User: The target is an HTH hxlR-type domain-containing protein.

Target sequence: MSAMPAPRIGDAYNPNCPTRHILDRIGDKWAVLVLLSLKDGPVRFNLLRRRIGAISQKMLSQTLKSLERDGLVSRAAFATVPVTVEYRLTPLAGGLIGILDQITGWAEAHVGDIMAARRAHDTGVEAIAA

Starting nanobody, numbered sequentially along the chain: QVQLVESGGGLVQPGGSLRLSCAASGSTDDLVAMGWYRQAPGKQRELVAHILTNGDTNYADSVKGRFTISRDNAKNTVYLQMNSLKPEDTAVYYCNEARLSDDDDYDDDNGLYDSWGQGTQVTVSS

The predicted pose of the binder on its target:
């Protein structure tokens, strides 16, 4: 092995690097769906829950707190009656949205093929023998 | 669990002043707003004033210019200075907190739930 290059702050192959936490967000379907649901502007909590669908309030709240901690989402509260809370993408998240759109677009375009492959694997011995 | 303890109510003549305070025990985690509501006999509970953690405030139209809400961030305590009191201000005044909720039991267009104090009586009478 040649000498290791000088360490970088962002190195996904260093197991102690914080970059892996950010990759964990991309691998979290709820985080991805929240980020994509916010791409067109601020959204209130219950509208987010309805747009994403099949997410519990607990899971949405935890996901939003995690994204807020990562600096990808911000919360704004307004002194209306009753109090209004909205969530929005931060500028940091702006560079990620196009990537996430492509990932989900690929998944949507290929879900039929993936499900067919799963069925073949689960039922077909001849698929394994090939 | 948060406990809200109100103080400062009492009997006062019209035109007089009172200062309500409410101390919250527990964490400030997930706190969004503190405020005051009131309920007169035979009426629905109504907002008097609230203050967000960023300092933004709102007041019921009936109290604007007479009441001032403020918050001591270090002590997690909210105050309501009530000046130029009128008989129609007579009510039980309840301290309130609004917090982010991760509990599915609340109606939550905003993902918030409210906690309430036990109330303090304010009576404005000659």
């Amino acid at each position: 092995m040649s000498a290791m290059p000088a360490p970088r702050i962002g190195d996904a192959y260093n197991p102690n690097c914080p970059t892996r936490h950010i990759l964990d967000r991309i691998g979290d379907k709820w985080a991805v769906l929240v980020l994509l649901s916010l791409k067109d502007g601020p959204v209130r909590f219950n509208l987010l829950r309805r747009r994403i669908g099949a997410i519990s309030q607990k899971m949405l709240s935890q996901t939003l707190k995690s994204l807020e901690r990562d600096g990808l989402v911000s919360r704004a509260a307004f002194a209306t009656v009753p109090v209004t809370v909205e969530y929005r993408l931060t500028p940091l998240a702006g560079g990620l949205i196009g990537i996430l759109d492509q990932i989900t677009g690929w998944a949507e375009a290929h879900v039929g093929d993936i499900m067919a492959a799963r069925r073949a694997h689960d039922t077909g011995v001849e698929a394994i023998a090939a | 669990q948060v406990q809200l303890v109100e103080s400062g109510g009492g009997l006062v003549q019209p035109g007089g002043s009172l200062r309500l305070s409410c101390a919250a025990s527990g964490s400030t985690d997930d706190l969004v707003a503190m405020g005051w509501y009131r309920q007169a006999p035979g009426k629905q509970r109504e907002l008097v004033a609230h203050i967000l953690t960023n300092g933004d405030t709102n007041y019921a139209d009936s109290v604007k210019g007479r009441f001032t809400i403020s918050r001591d961030n270090a002590k997690n305590t909210v105050y309501l200075q009530m000046n130029s009191l009128k008989p129609e201000d007579t009510a039980v005044y309840y301290c309130n907190e609004a917090r982010l909720s991760d509990d599915d039991d609340y109606d939550d267009d905003n993902g918030l739930y409210d906690s309430w104090g036990q109330g303090t009586q304010v009576t404005v009478s000659s």

All structures and binding outcomes here are computed predictions, not measurements.

What do Asp107Tyr and Gly111Val, in the binder's CDR3, do to binding?

Model: Predicted binding becomes weaker, so the starting design remains the current lead. Asp107 only grazes target Asn46, and Gly111 lies near target Phe45 and Gln57. The variant has no reliable pose, so its contacts cannot show which edit costs more.

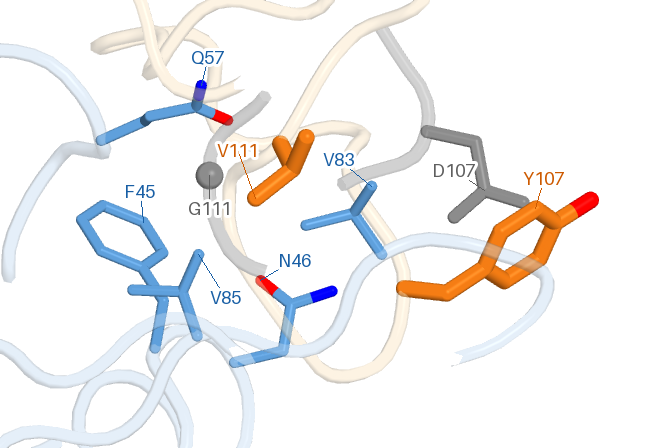
Gly111Val and Asp107Tyr on the earlier pose near target Phe45, Asn46 and Gln57, with old side chains gray, new ones orange and target residues blue. Throughout, dashed lines are the polar contacts of just the one model drawn; the text counts only contacts that most of the models share.

User: Is Asp109Glu, also in CDR3, harmful or helpful?

Model: Helpful, by prediction, and this design becomes the current lead. Asp109 forms backbone hydrogen bonds with target Phe45 and Asn46; Glu109 keeps only the latter. Elsewhere, binder Asp107 gains a salt bridge to target Arg49, Tyr106 bonds to target Gln57, and Ser101 switches from target Gln57 to Ser61. The longer acid may let the loop settle differently.

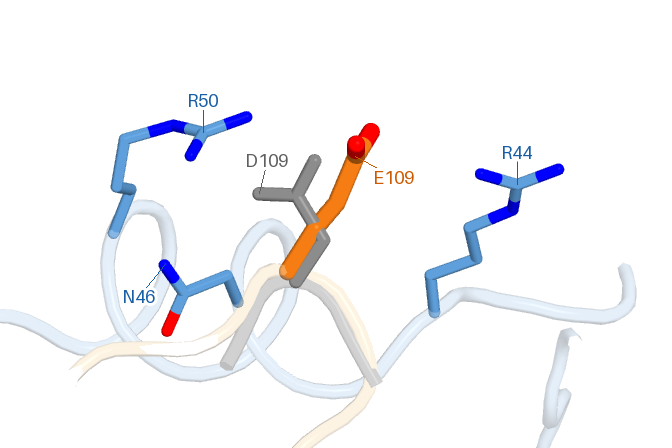
Asp109Glu with target Arg44, Asn46 and Arg50.

User: Do Ser101Arg, Asp107Pro, Gly111Lys and Leu112Phe in CDR3 disrupt association?

Model: Yes, severely, in the model. In the current lead, Ser101 bonds to target Gln57 and Ser61, Asp107 to Asn46 and Arg49, and Leu112 rests on Val83 and Val85. No dependable pose emerges. Added positive charge may suit this basic surface poorly, but the four edits cannot be separated.

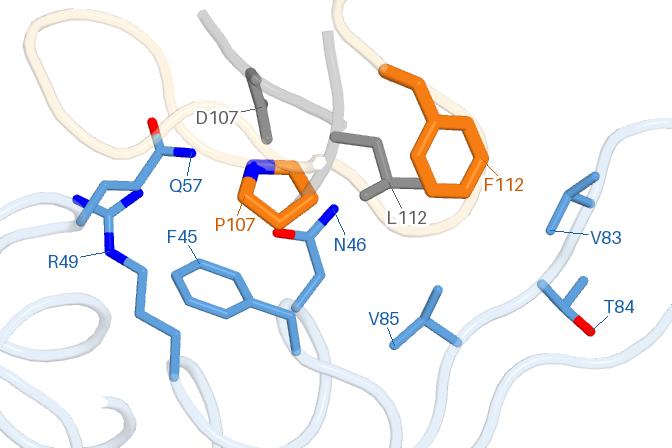
Leu112Phe and Asp107Pro with target Asn46, Arg49, Val83 and Val85.

User: How do the CDR3 edits Asp102Thr, Asp103Glu, Asp107Phe and Asn110Tyr affect binding?

Model: Predicted binding is about unchanged, and the current lead stays. Phe107 trades the bonds to target Asn46 and Arg49 for packing against Gln57. Tyr110 gives up hydrogen bonds to the target's Val83 and Val85 backbone and lies against Arg44, Thr84 and Val85. Glu103 adds a backbone bond to target Gln57, while Thr102 remains peripheral. New packing may offset the lost polar contacts.

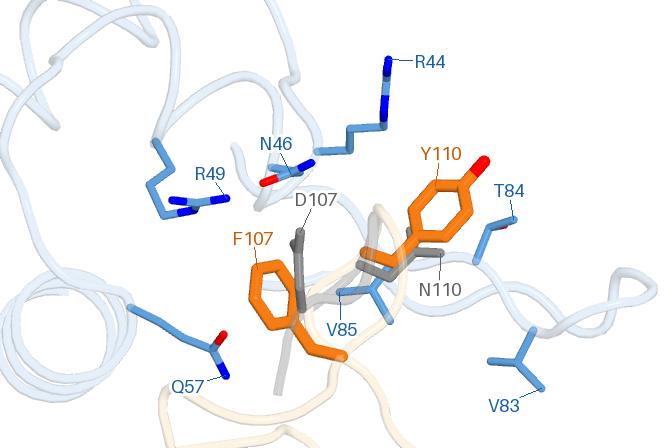
Asn110Tyr and Asp107Phe with target Arg44, Asn46, Gln57, Thr84 and Val85.

User: Does Asn58Met in CDR2 help or harm the complex?

Model: Neither; it is computed to be roughly neutral and is not kept. Asn58 hydrogen-bonds to the backbone of Ala79 in a target loop. Methionine loses that bond, as does binder His50, but touches both Ala79 and Val81. Hydrophobic contact seems to compensate.

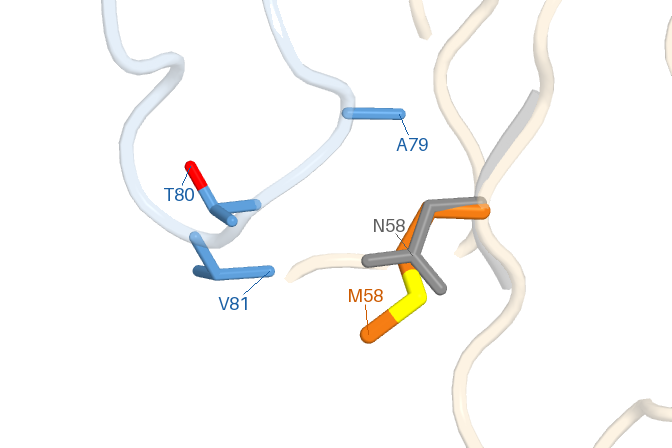
Asn58Met with target Ala79, Thr80 and Val81.

User: Does Glu109Leu in CDR3 disrupt association?

Model: Yes, predicted association suffers greatly, so Glu109 stays. Its bond to target Asn46 uses only backbone atoms, which leucine also has, yet the variant finds no convincing pose. Both acids work here, suggesting that negative charge or polarity matters near the target's arginines.

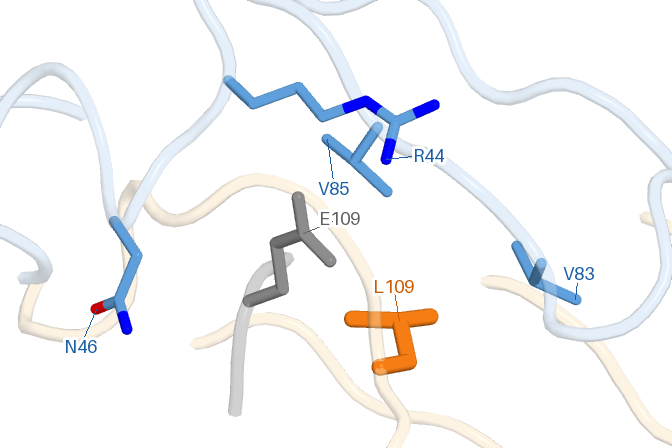
Glu109Leu on the earlier pose, with target Arg44, Asn46, Val83 and Val85.

User: What is the consequence of Leu100Glu in CDR3?

Model: Modelled binding becomes much weaker, and the edit is dropped. Leu100 lies against Arg75 on a target strand. Glutamate keeps that contact and adds a salt bridge, but also approaches target Glu68, and binder Ser101 loses its bond to target Ser61. Repulsion between the acids may outweigh the new bridge.

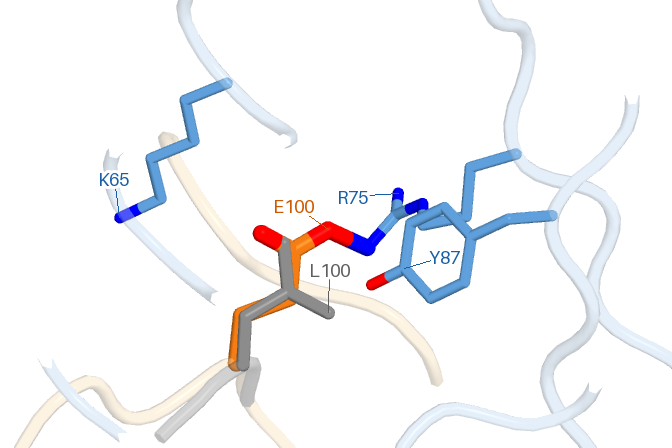
Leu100Glu with target Lys65, Arg75 and Tyr87.

User: Is Asp102Ala in CDR3 harmful or helpful?

Model: Roughly neutral in the prediction, leaving the current lead in place. Asp102 merely brushes Lys58, Ser61 and Lys65 on a target helix, and alanine still brushes the first two. The acid apparently contributes little in this design.

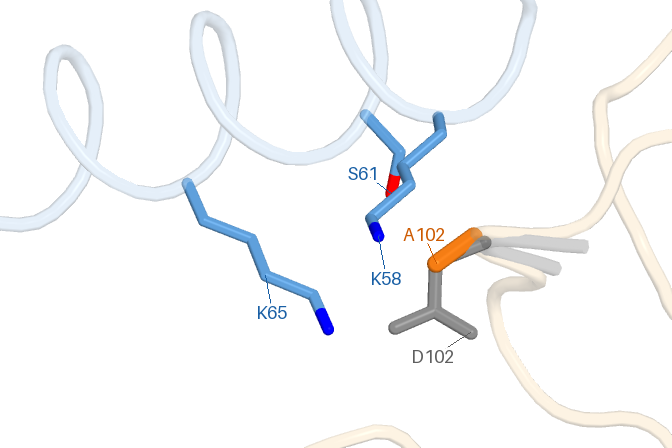
Asp102Ala with target Lys58, Ser61 and Lys65.

User: Does combining Leu52Val in CDR2 with Ala98Leu, Asn110Asp and Gly111Asn in CDR3 disrupt association?

Model: No, association is predicted to improve, and all four enter the current lead. Asp110 gains a salt bridge to target Arg44 and keeps the bond to Val85's backbone, though not Val83's. Asn111 packs against target Phe45 and bonds to Gln57, both of which glycine hardly reaches. Leu98 meets target Val83, where alanine has no steady contact. Val52 retains target Ala77, Ala79 and Val83 but loses Phe78, and binder Asp107 loses its salt bridge. No single edit can take the credit.

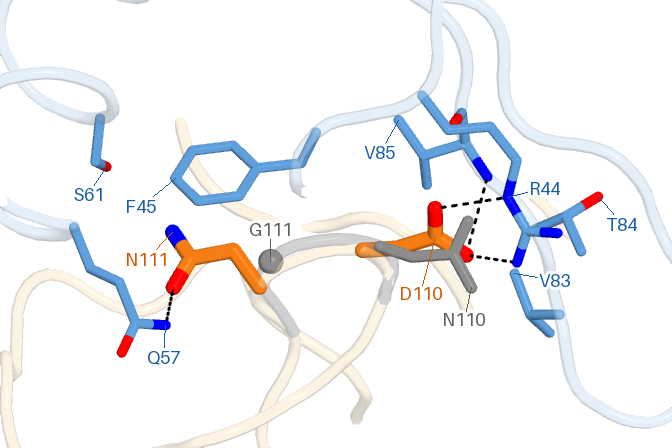
Asn110Asp and Gly111Asn with target Arg44, Phe45, Gln57 and Val85.

User: What does Asn111Asp in CDR3 do to binding?

Model: Predicted binding becomes far weaker, with no trustworthy pose, so Asn111 stays. Aspartate is similar in size, but charged and without the amide's hydrogen-bond donor. The site between target Phe45 and Gln57 probably tolerates a neutral amide much better than an acid.

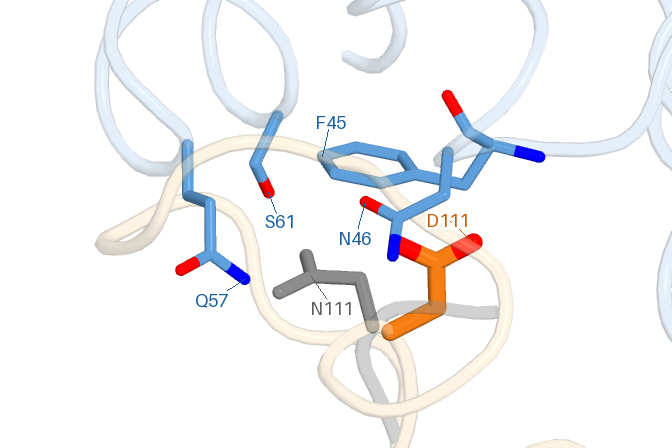
Asn111Asp on the earlier pose, with target Phe45, Asn46 and Gln57.

User: Are Val52Leu and Asp56Ser in CDR2, with Tyr106Asn and Asn111Pro in CDR3, helpful or harmful?

Model: Very harmful, the model suggests, and none is kept. No pose is reliable. Leu52 is accommodated in earlier designs, Asp56 only skims target Ala79, and Tyr106 bonds to target Gln57 through its backbone. Proline removes the amide at 111 and constrains the loop, making it a plausible but unproven cause.

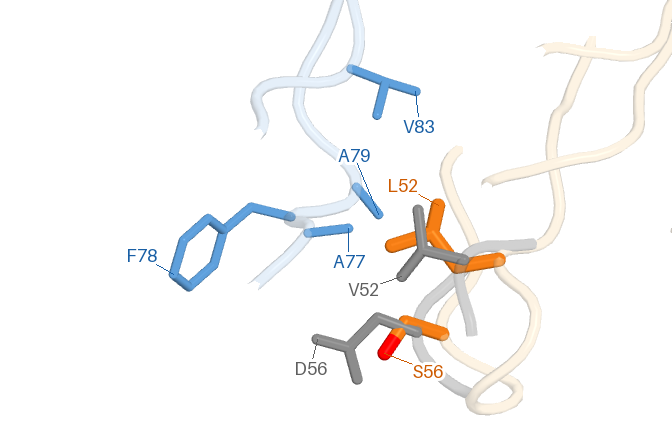
Val52Leu and Asp56Ser with target Ala77, Phe78, Ala79 and Val83.

User: Does Leu100Glu paired with Tyr106Ser, both in CDR3, disrupt association?

Model: Yes, computed association weakens, and the current lead stands. Leu100 now lies against target Lys65 and Arg75. Glu100 loses the Lys65 contact while bridging to Arg75 and bonding to Tyr87. Ser106 loses the backbone bond to target Gln57, and binder Ser101 and Asp110 each lose a hydrogen bond. Glutamate may again unsettle the loop, though Ser106 could contribute.

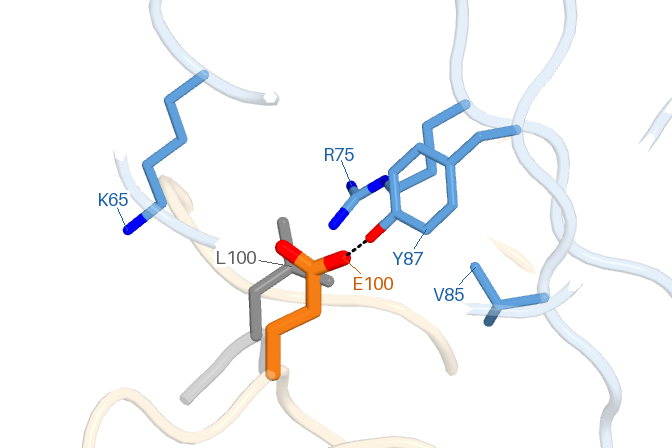
Leu100Glu with target Lys65, Arg75 and Tyr87.

User: What follows for binding from Ala33Leu in CDR1 and Leu100Ile in CDR3?

Model: It is expected to become much weaker, so both are discarded. Leu33 presses on target Val83, which alanine barely reaches, and Ile100 keeps Arg75 but loses Lys65. Binder His50 loses target Thr80 and Val83, and framework Leu47 loses Val81. The larger residue at 33 may crowd this loop, though neither edit is tested alone.

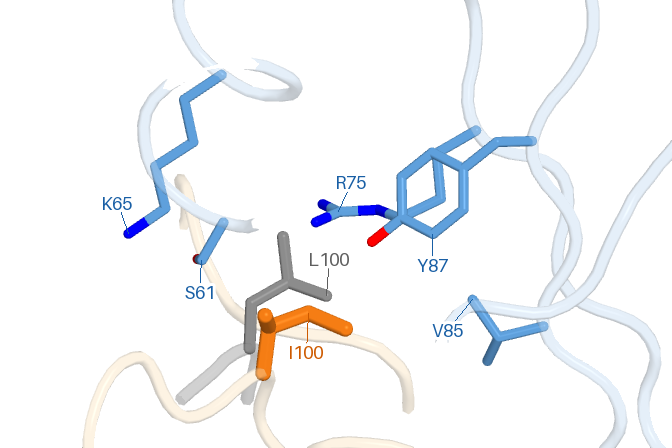
Leu100Ile with target Lys65, Arg75 and Tyr87.

User: Do Leu98Gln and Leu100Pro in CDR3 harm or help?

Model: Neither; the predicted effect is about neutral, and both leucines stay. Gln98 still rests on target Val83, and Pro100 keeps Arg75 while losing Lys65. Binder Asp30 and Val32 gain contacts with target Arg75, and Ala33 with Val83, perhaps making up the difference.

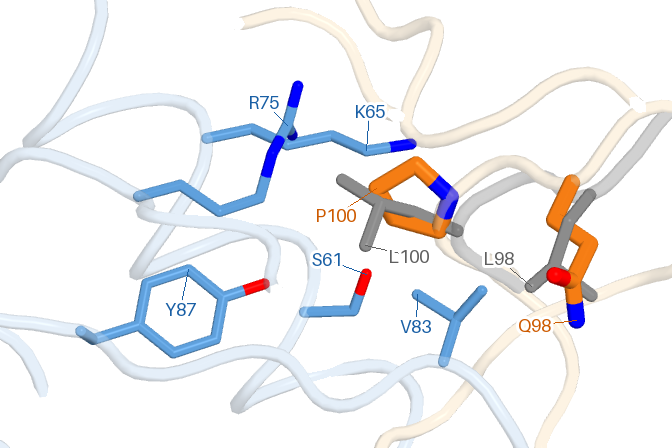
Leu100Pro and Leu98Gln with target Lys65, Arg75 and Val83.

User: Does Ser101Asn in CDR3 disrupt association?

Model: No, modelled association is essentially unaffected, and Ser101 stays. Its backbone bond to target Ser61 fades to a glancing contact with asparagine, so that bond alone seems dispensable.

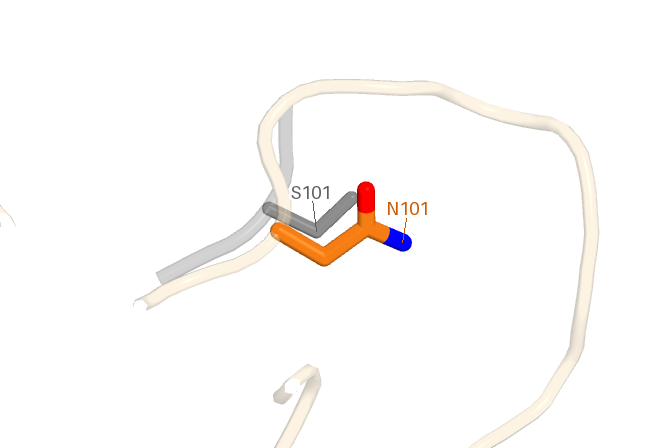
Ser101Asn, with no target residue close enough to be drawn.

User: How do Thr57Ala in CDR2 and Asp103Leu in CDR3 affect binding?

Model: Predicted binding becomes far weaker, and the current lead is retained. Binder position 57 hardly touches target Ala79 either way. Asp103 sits loosely near target Gln57, whereas Leu103 lies against Val85 in a shifted pose. Binder Asp30, Ser101 and Tyr106 lose their bonds to target Lys65, Ser61 and Gln57, respectively. Leucine may draw the loop toward a hydrophobic patch, although its effect is not isolated.

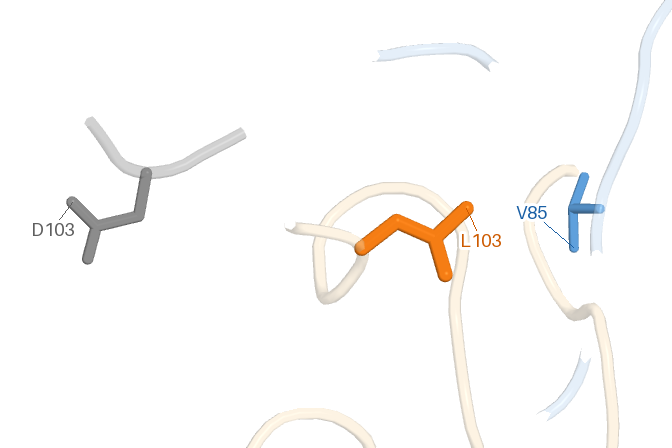
Asp103Leu with target Val85, the old binder laid onto the new pose.

User: Are Asn54Asp in CDR2 and Tyr106Val in CDR3 harmful or helpful?

Model: Helpful, according to the prediction, and both join the current lead. Asp54 grazes target Ala77 just as asparagine does, and Val106 preserves the backbone bond to target Gln57. The gains lie nearby: binder Asp56 bonds to and packs against target Ala79, and Asp105 adds a backbone bond to Gln57. The edited residues' own contacts do not explain the improvement.

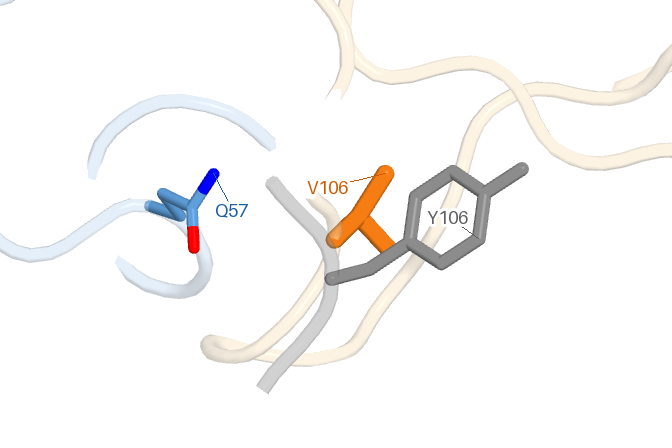
Tyr106Val with target Gln57.

User: Which design is best overall, and what does this target want from a binder?

Model: The best combines Leu52Val, Asn54Asp, Ala98Leu, Tyr106Val, Asp109Glu, Asn110Asp and Gly111Asn. It is predicted to bind far better than the start, with moderate confidence in its interface.

Final sequence: QVQLVESGGGLVQPGGSLRLSCAASGSTDDLVAMGWYRQAPGKQRELVAHIVTDGDTNYADSVKGRFTISRDNAKNTVYLQMNSLKPEDTAVYYCNELRLSDDDDVDDEDNLYDSWGQGTQVTVSS

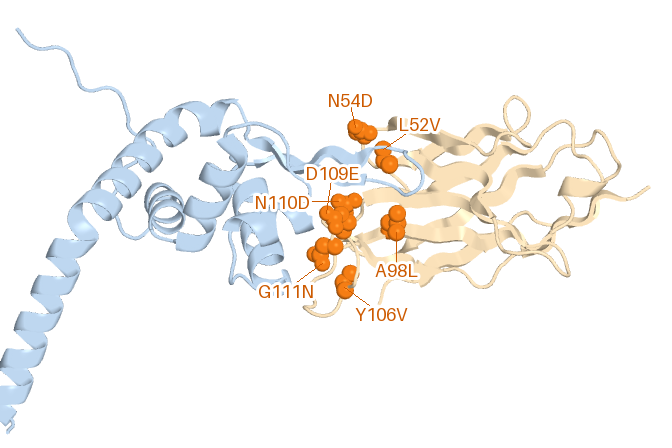
The final complex, with the target pale blue, the binder pale orange and side chains that differ from the start as orange spheres.

The predictions favor close packing on the target's strands and loop from Arg75 to Val85. Binder Leu47, Val52, Leu98, Leu100 and Leu112 supply nonpolar contacts, while His50, Asp56 and Asn58 hydrogen-bond to the loop's backbone.

They also favor well-placed acids: binder Glu109 pairs with target Arg50, Asp110 with Arg44, and Asp30 and Asp102 with Lys65. Binder position 111 suits a neutral amide against target Phe45, and the backbone of 105 and 106 holds target Gln57. Binder positions 58, 101 and 102 tolerate some change.

The predictions argue against an acid at binder position 100 or 111, and against leucine at 109. Less certainly, since these come with other edits, they discourage added positive charge in CDR3, valine or proline at 111, and leucine at 33 or 103.